Scientist: How does a small helical binder hold a surface where exposed hydrophobic side chains sit beside charged ones? That is the problem at this site on a lipid/polyisoprenoid-binding YceI-like domain-containing protein.

The target sequence: MDATQDDVTATPALGRYAIDTDASTIHFRSRHLFGLLPVKGTFAINSGTVDVAEPVGESALRVEIDAASFHTGNDHRDGDVKSAKFLDTDKHPVITFAADGVEGTAITGRITACGVEKPATLQVQRTTVTASGFTARATTRVDRTEFGVTGSPGMAGRHLDLTLEVVCVRS

The starting minibinder: PPPSLLEYVREMQEFAERELEDVMREMEADDDDDDDDSDSARSRAKRRRRRRIVERLRMFIAALELLLRLLSRR

Colleague: It has to cover the greasy parts without leaving buried charges unpaired. Every structure here, and every gain, loss or lack of effect, is a computational estimate rather than a measurement.

Scientist: Take p.Val23Leu + p.Arg56Asn in the binder. Val23, in the first helix, has no steady target contact, while Arg56, in the second, rests on the target's Leu36. Is this affinity-enhancing, affinity-reducing or neutral?

Colleague: Affinity-enhancing, by prediction, so it becomes the working design. Neither new residue keeps a steady hold on the target, and the contacts don't explain the gain.

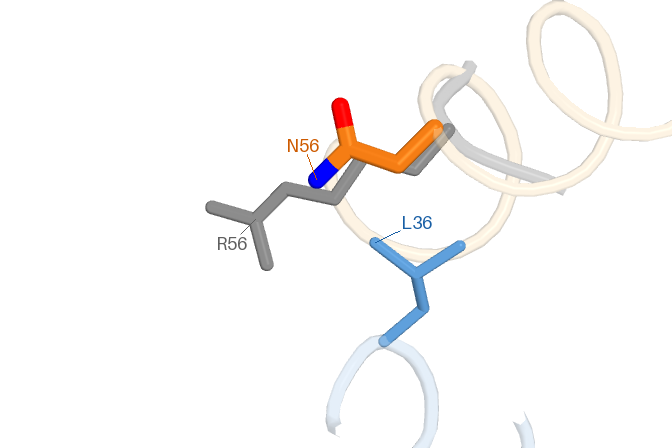
The binder's p.Arg56Asn near the target's Leu36, with the old side chain gray, the new one orange and target residues blue. Each close-up shows one of several predicted models, with close polar atoms joined by dashes; the discussion ignores those that don't recur across predictions.

Scientist: In which direction does p.Tyr8Phe + p.Phe15Trp push binding? In the first helix, Tyr8 touches the target's Pro153 and Met155 and hydrogen-bonds to the Pro153 backbone. Phe15 lies against the target's His32, Leu33 and Met155.

Colleague: Sharply downward, in the prediction. Phe8, lacking the hydroxyl, keeps only Met155. Trp15 leaves His32 and adds the target's Phe86, Ser152 and Ala156. The lost hydrogen bond, the bulkier ring or both may be responsible.

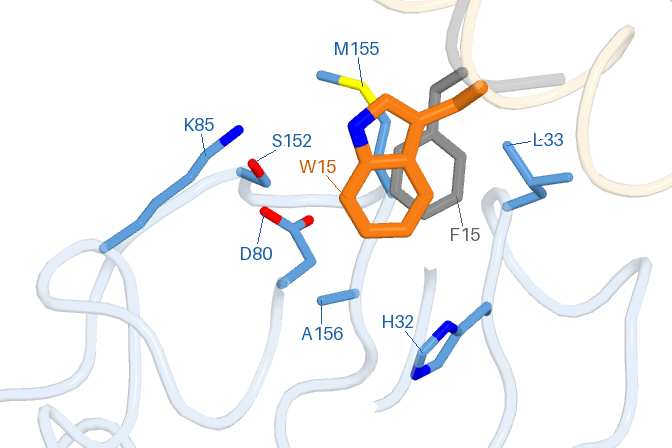
The binder's p.Phe15Trp among the target's His32, Leu33, Ser152, Met155 and Ala156.

Scientist: Would you expect p.Glu11Tyr + p.Phe15Met to destabilise the complex? Glu11, a turn before Phe15, also leans on the target's Met155.

Colleague: Yes, it is likely destabilised. Tyr11 keeps Met155 and hydrogen-bonds to the target's Ser152, but Met15 touches only Met155, and the binder's Ala16 loses the target's Leu33. A flexible chain may bridge this patch less well than a ring.

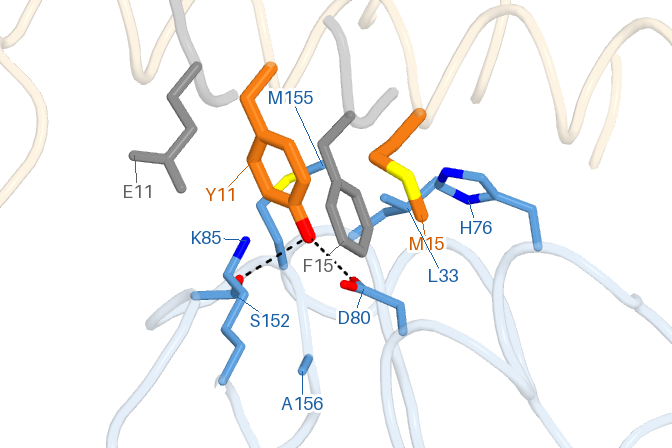
The binder's p.Glu11Tyr + p.Phe15Met near the target's Leu33, Lys85, Ser152 and Met155.

Scientist: What would you anticipate from p.Glu11Arg + p.Ile53Leu? Glu11 lies on the target's Met155, and Ile53, in the second helix, on its Pro38.

Colleague: A predicted decline. Arg11 retains Met155, and Leu53 adds the target's Leu37 to Pro38, so lost contacts don't explain it. A positive charge may be unwelcome near the target's Lys85, which pairs with Glu11 in the starting design.

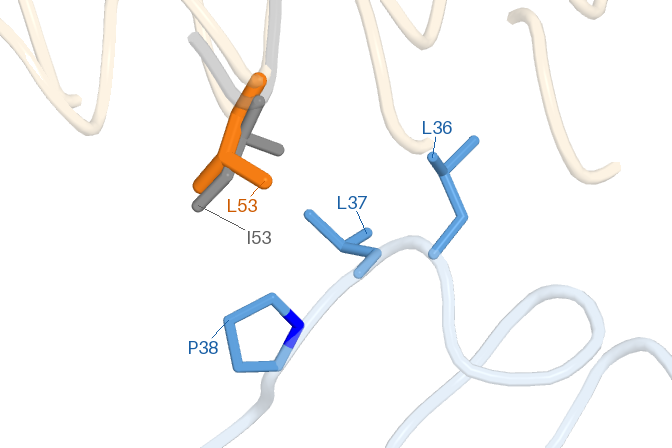
The binder's p.Ile53Leu beside the target's Leu36, Leu37 and Pro38.

Scientist: How would you classify p.Ala16Met + p.Arg18Tyr? These first-helix residues touch the target's Leu33 and His76, respectively.

Colleague: As strongly affinity-reducing, by prediction. No reliable bound arrangement emerges, so there are no new contacts to read. Methionine might crowd the space that alanine occupies, but the tyrosine could equally be responsible.

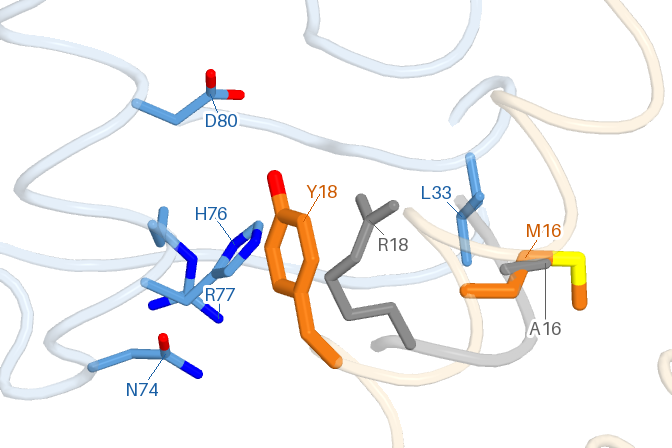
The binder's p.Arg18Tyr + p.Ala16Met with the target's Leu33, Asn74, His76 and Arg77.

Scientist: Which way does p.Met12Ala + p.Glu26Gln move binding? In the first helix, Met12 sits against the target's Phe34 and Met155, while Glu26 grazes its Asn74.

Colleague: Predicted binding stays about where it is, and the working design stands. Ala12 keeps only Met155, and Gln26 has no lasting contact. The binder's Tyr8 now reaches Phe34 and its Glu19 reaches the target's Leu33, perhaps compensating.

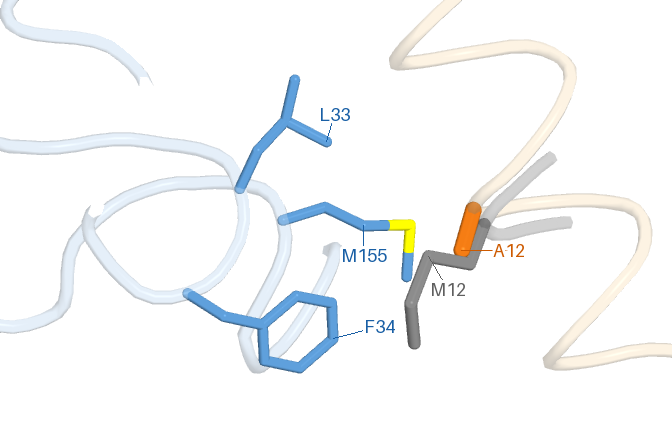
The binder's p.Met12Ala beside the target's Leu33, Phe34 and Met155.

Scientist: Would p.Glu19Lys + p.Ile53Asn destabilise the complex? Glu19, in the first helix, touches the target's Leu37 and forms a salt bridge with its Arg77. Ile53 covers the target's Pro38.

Colleague: Yes, the prediction is far worse, with no trustworthy binding geometry. Lysine would bring like charges together at Arg77, and asparagine would put a polar group on a hydrophobic patch. Either could matter.

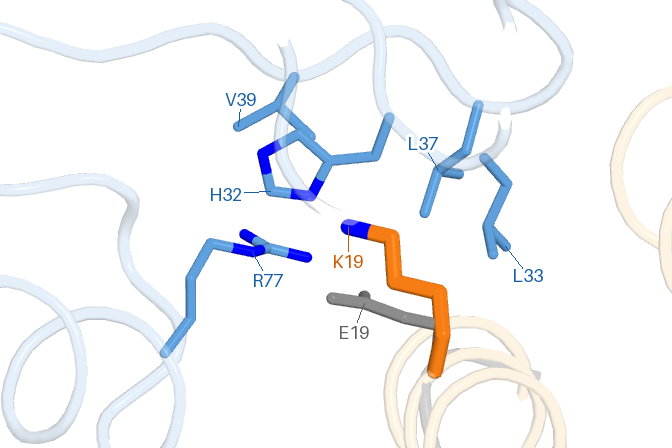
The binder's p.Glu19Lys, laid onto the earlier design's pose, near the target's Leu33, Leu37 and Arg77.

Scientist: What do you anticipate for p.Met12Leu + p.Arg18Ser? Met12 contacts the target's Phe34 and Met155, and Arg18 its His76.

Colleague: Essentially no predicted change, so neither is kept. Leu12 preserves both hydrophobic contacts. Ser18 only brushes His76, but the binder's Asp22 gains a hydrogen bond to that histidine, which may make the arginine dispensable.

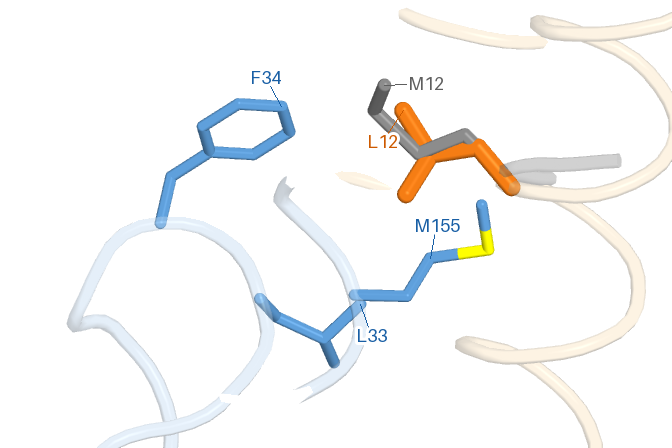
The binder's p.Met12Leu against the target's Leu33, Phe34 and Met155.

Scientist: Where would you class p.Ala16Gly + p.Ile53Val? Ala16 rests on the target's Leu33, and Ile53 on its Pro38.

Colleague: Among those predicted to reduce affinity. Gly16 hardly reaches Leu33, and Val53 only skims the target's Leu36, Leu37 and Pro38. Each mutation removes a methyl group, probably loosening the fit, and glycine also tends to weaken helices.

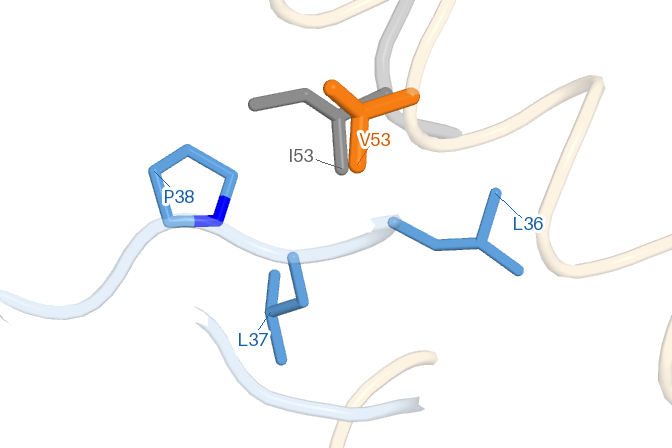
The binder's p.Ile53Val near the target's Leu36, Leu37 and Pro38.

Scientist: In which direction does p.Tyr8Phe + p.Glu19Leu take binding? Tyr8 hydrogen-bonds to the target's Pro153 backbone, and Glu19 pairs with its Arg77.

Colleague: Steeply downward, as computed, and the binder finds no convincing placement. Neither replacement can make its predecessor's polar interaction, so the helix plausibly loses an anchor at each end of its binding face.

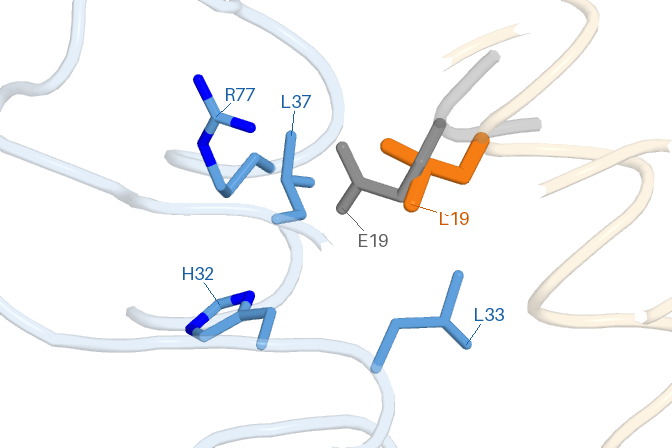
The binder's p.Glu19Leu among the target's His32, Leu33, Leu37 and Arg77.

Scientist: Do you expect p.Met12Ala + p.Phe60Leu to destabilise the complex? Met12 lies on the target's Phe34 and Met155, and Phe60, in the second helix, on its Leu36.

Colleague: No, it is likely stabilised, and this becomes the working design. Ala12 keeps both contacts, while Leu60 touches the target's Leu33 and Phe34 as well as Leu36. The binder's Tyr8 gains Phe34 and Glu19 gains Leu33, though Phe15 loses the target's His32. Smaller side chains may let the hydrophobic loop nestle closer. Since p.Met12Ala appeared earlier in a neutral variant, Leu60 is a plausible contributor, but it is not isolated.

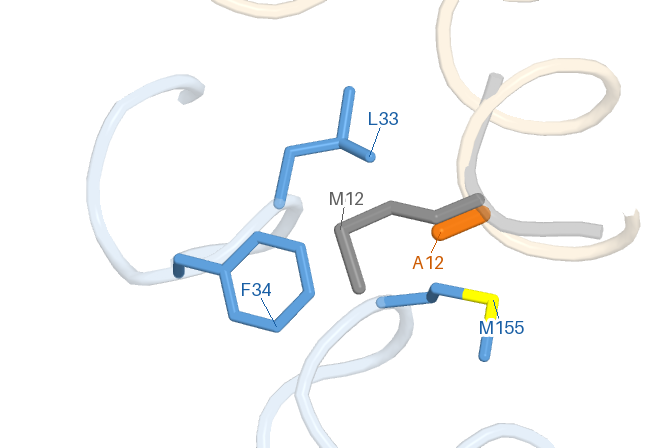
The binder's p.Met12Ala with the target's Leu33, Phe34 and Met155.

Scientist: What outcome would you anticipate for p.Gln13Lys + p.Ala29Glu? Neither first-helix position steadily touches the target.

Colleague: Much the same predicted binding, so the working design is unchanged. Both new charges stay clear of the target, presumably in solvent.

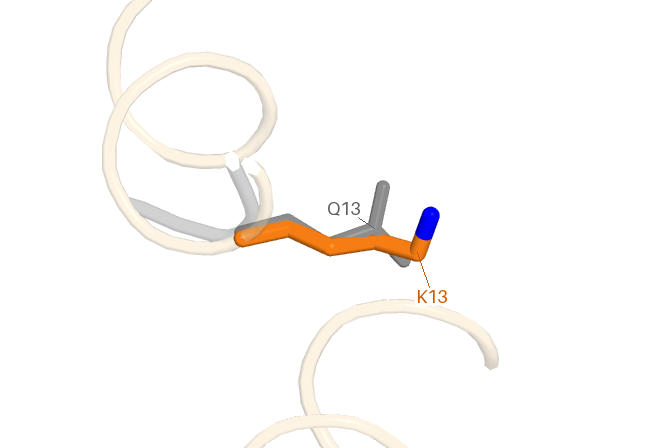
The binder's p.Gln13Lys, with no target residue close enough to draw.

Scientist: Classify p.Glu19Gln + p.Leu57Gly. Glu19 now touches the target's Leu33 and Leu37 while pairing with its Arg77. Leu57, in the second helix, just grazes the target's Leu33 and Leu36.

Colleague: It is predicted to be strongly affinity-reducing. Gln19 keeps both leucines but trades the salt bridge for a hydrogen bond, and Gly57 loses touch with the target. The missing charge may matter, as with the other replacements of Glu19, but glycine could also undermine the second helix.

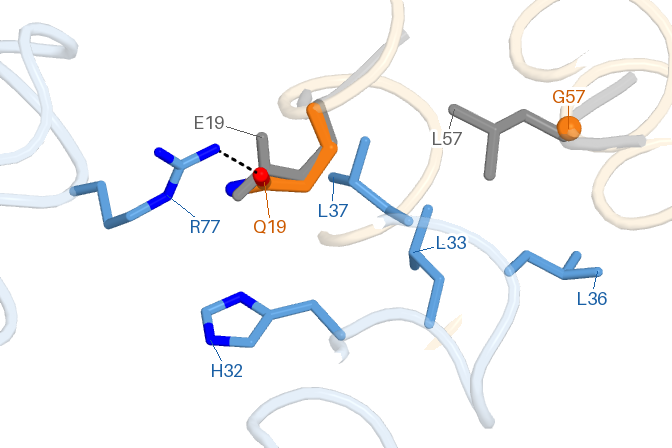
The binder's p.Glu19Gln + p.Leu57Gly near the target's Leu33, Leu36, Leu37 and Arg77.

Scientist: Which way does p.Phe15Ile + p.Ile53Leu push binding? Phe15 spans the target's Leu33 and Met155, and Ile53 meets its Pro38.

Colleague: Downward, by prediction. Ile15 keeps both partners, while Leu53 shifts from Pro38 to the target's Leu37. The binder's Arg18 swaps a hydrogen bond to the target's His76 for a salt bridge with its Asp80. Both mutations are hydrophobic, so shape probably counts too.

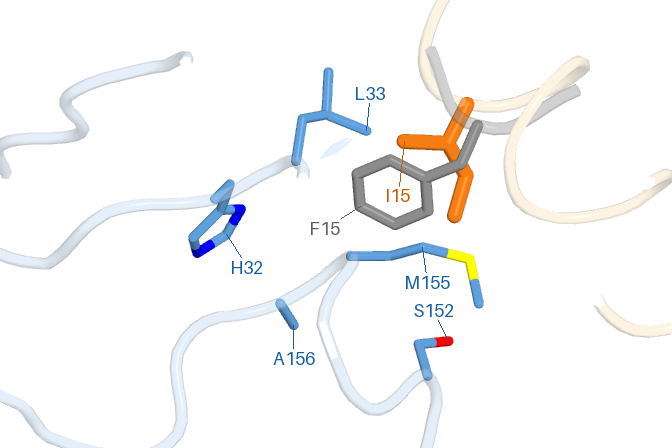
The binder's p.Phe15Ile among the target's His32, Leu33, Ser152 and Met155.

Scientist: Would p.Arg49Glu + p.Ser72Arg destabilise the complex? Arg49 is in the second helix and Ser72 in the binder's tail, neither with a steady target contact.

Colleague: No, stability likely stays the same, and neither is adopted. The replacements also stay off the target, so their charges probably matter little.

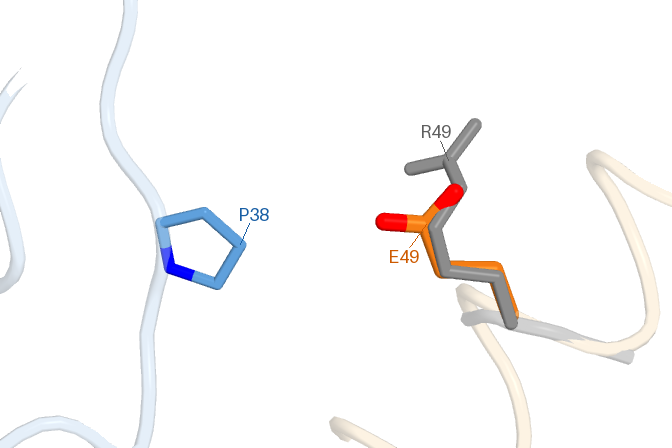
The binder's p.Arg49Glu near the target's Pro38.

Scientist: And if you tried p.Ala29Glu + p.Ala63Leu? These alanines, one in each helix, have no regular partner on the target.

Colleague: I would expect essentially no change, so we keep the working design. Neither new residue engages the target. The binder's Arg18 loses its hydrogen bond to the target's His76, again suggesting that this contact is secondary.

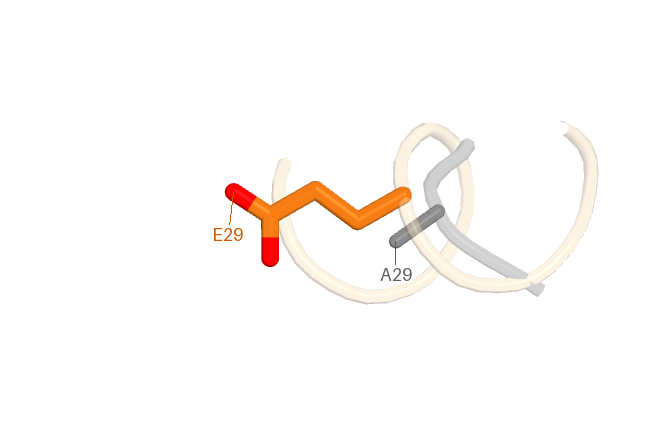
The binder's p.Ala29Glu, with no target residue within drawing range.

Scientist: Is p.Ala29Glu + p.Asp37Glu enhancing, reducing or neutral? Ala29 and the binder's Asp37, in the loop between the helices, both lack steady target contacts.

Colleague: Neutral, as computed, and not carried forward. Neither glutamate finds a partner on the target, which probably explains it.

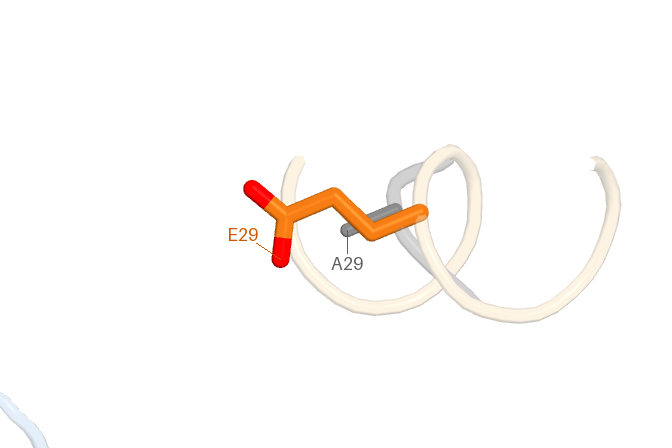
The binder's p.Ala29Glu, with no target residue near enough to show.

Scientist: Where does p.Glu11Tyr + p.Phe15Trp send binding? In this working design, Glu11 forms a salt bridge with the target's Lys85, hydrogen-bonds to its Ser152 and touches its Met155. Phe15 lies on the target's Leu33 and Met155.

Colleague: Far downward, in the prediction. Tyr11 keeps Met155 and hydrogen-bonds to the target's Asp80 and Lys85, but the salt bridge is gone. Trp15 adds the target's Phe86, while the binder's Ala12 loses the target's Phe34. Both tryptophan variants fare poorly, so the larger ring may disturb the fit, though it never appears alone.

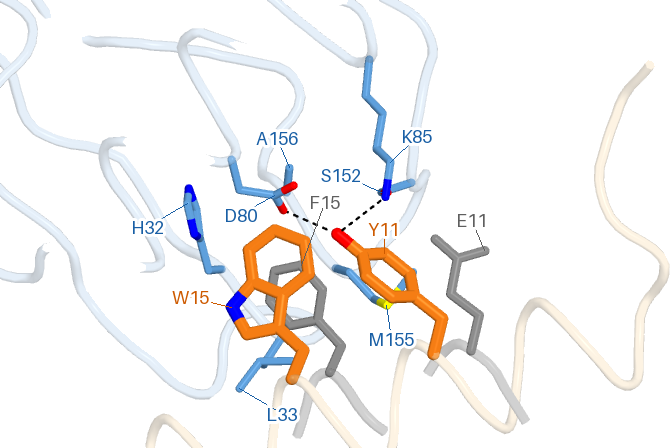
The binder's p.Phe15Trp + p.Glu11Tyr among the target's Leu33, Asp80, Lys85, Ser152 and Met155.

Scientist: Which design comes out best overall?

Colleague: The one carrying p.Met12Ala + p.Val23Leu + p.Arg56Asn + p.Phe60Leu. It is predicted to bind far better than the start, with a confidently modelled interface.

Its sequence: PPPSLLEYVREAQEFAERELEDLMREMEADDDDDDDDSDSARSRAKRRRRRRIVENLRMLIAALELLLRLLSRR

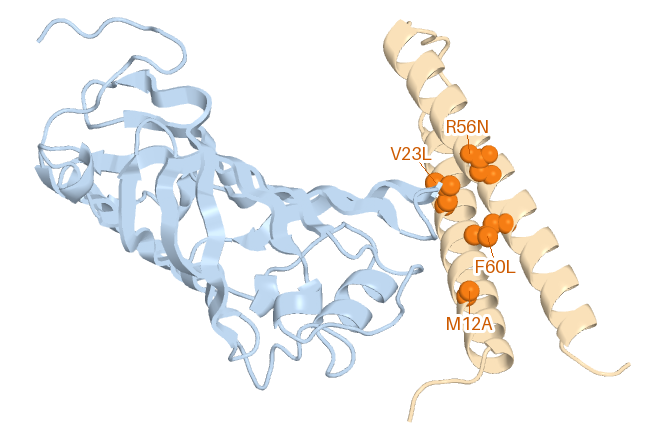
The whole final complex, with the target pale blue, the binder pale orange and side chains that differ from the start as orange spheres.

Scientist: So what does this target want from a binder?

Colleague: The predictions favor a close hydrophobic fit bordered by polar anchors. The binder's Phe15 spans the target's Leu33 and Met155, with small alanines at 12 and 16 beside it. From the second helix, Leu60 covers the target's Leu33, Phe34 and Leu36, Asn56 rests on its Leu36, and Ile53 meets its Pro38.

Around that center, they favor the binder's Tyr8 for its hydrogen bond to the target's Pro153 backbone, and Glu11 and Glu19 as acidic partners for the target's Lys85 and Arg77. The binder's Arg18 and Asp22 hydrogen-bond to the target's His76 and Asn74, though Arg18 looks replaceable by serine. Position 12 also tolerates leucine, and charge changes away from the interface do little.

Mutations come in pairs here, so individual blame is uncertain. Still, the predictions argue against removing Tyr8's hydroxyl or either anchoring negative charge, reshaping positions 15, 16 or 53, and putting glycine into the helices.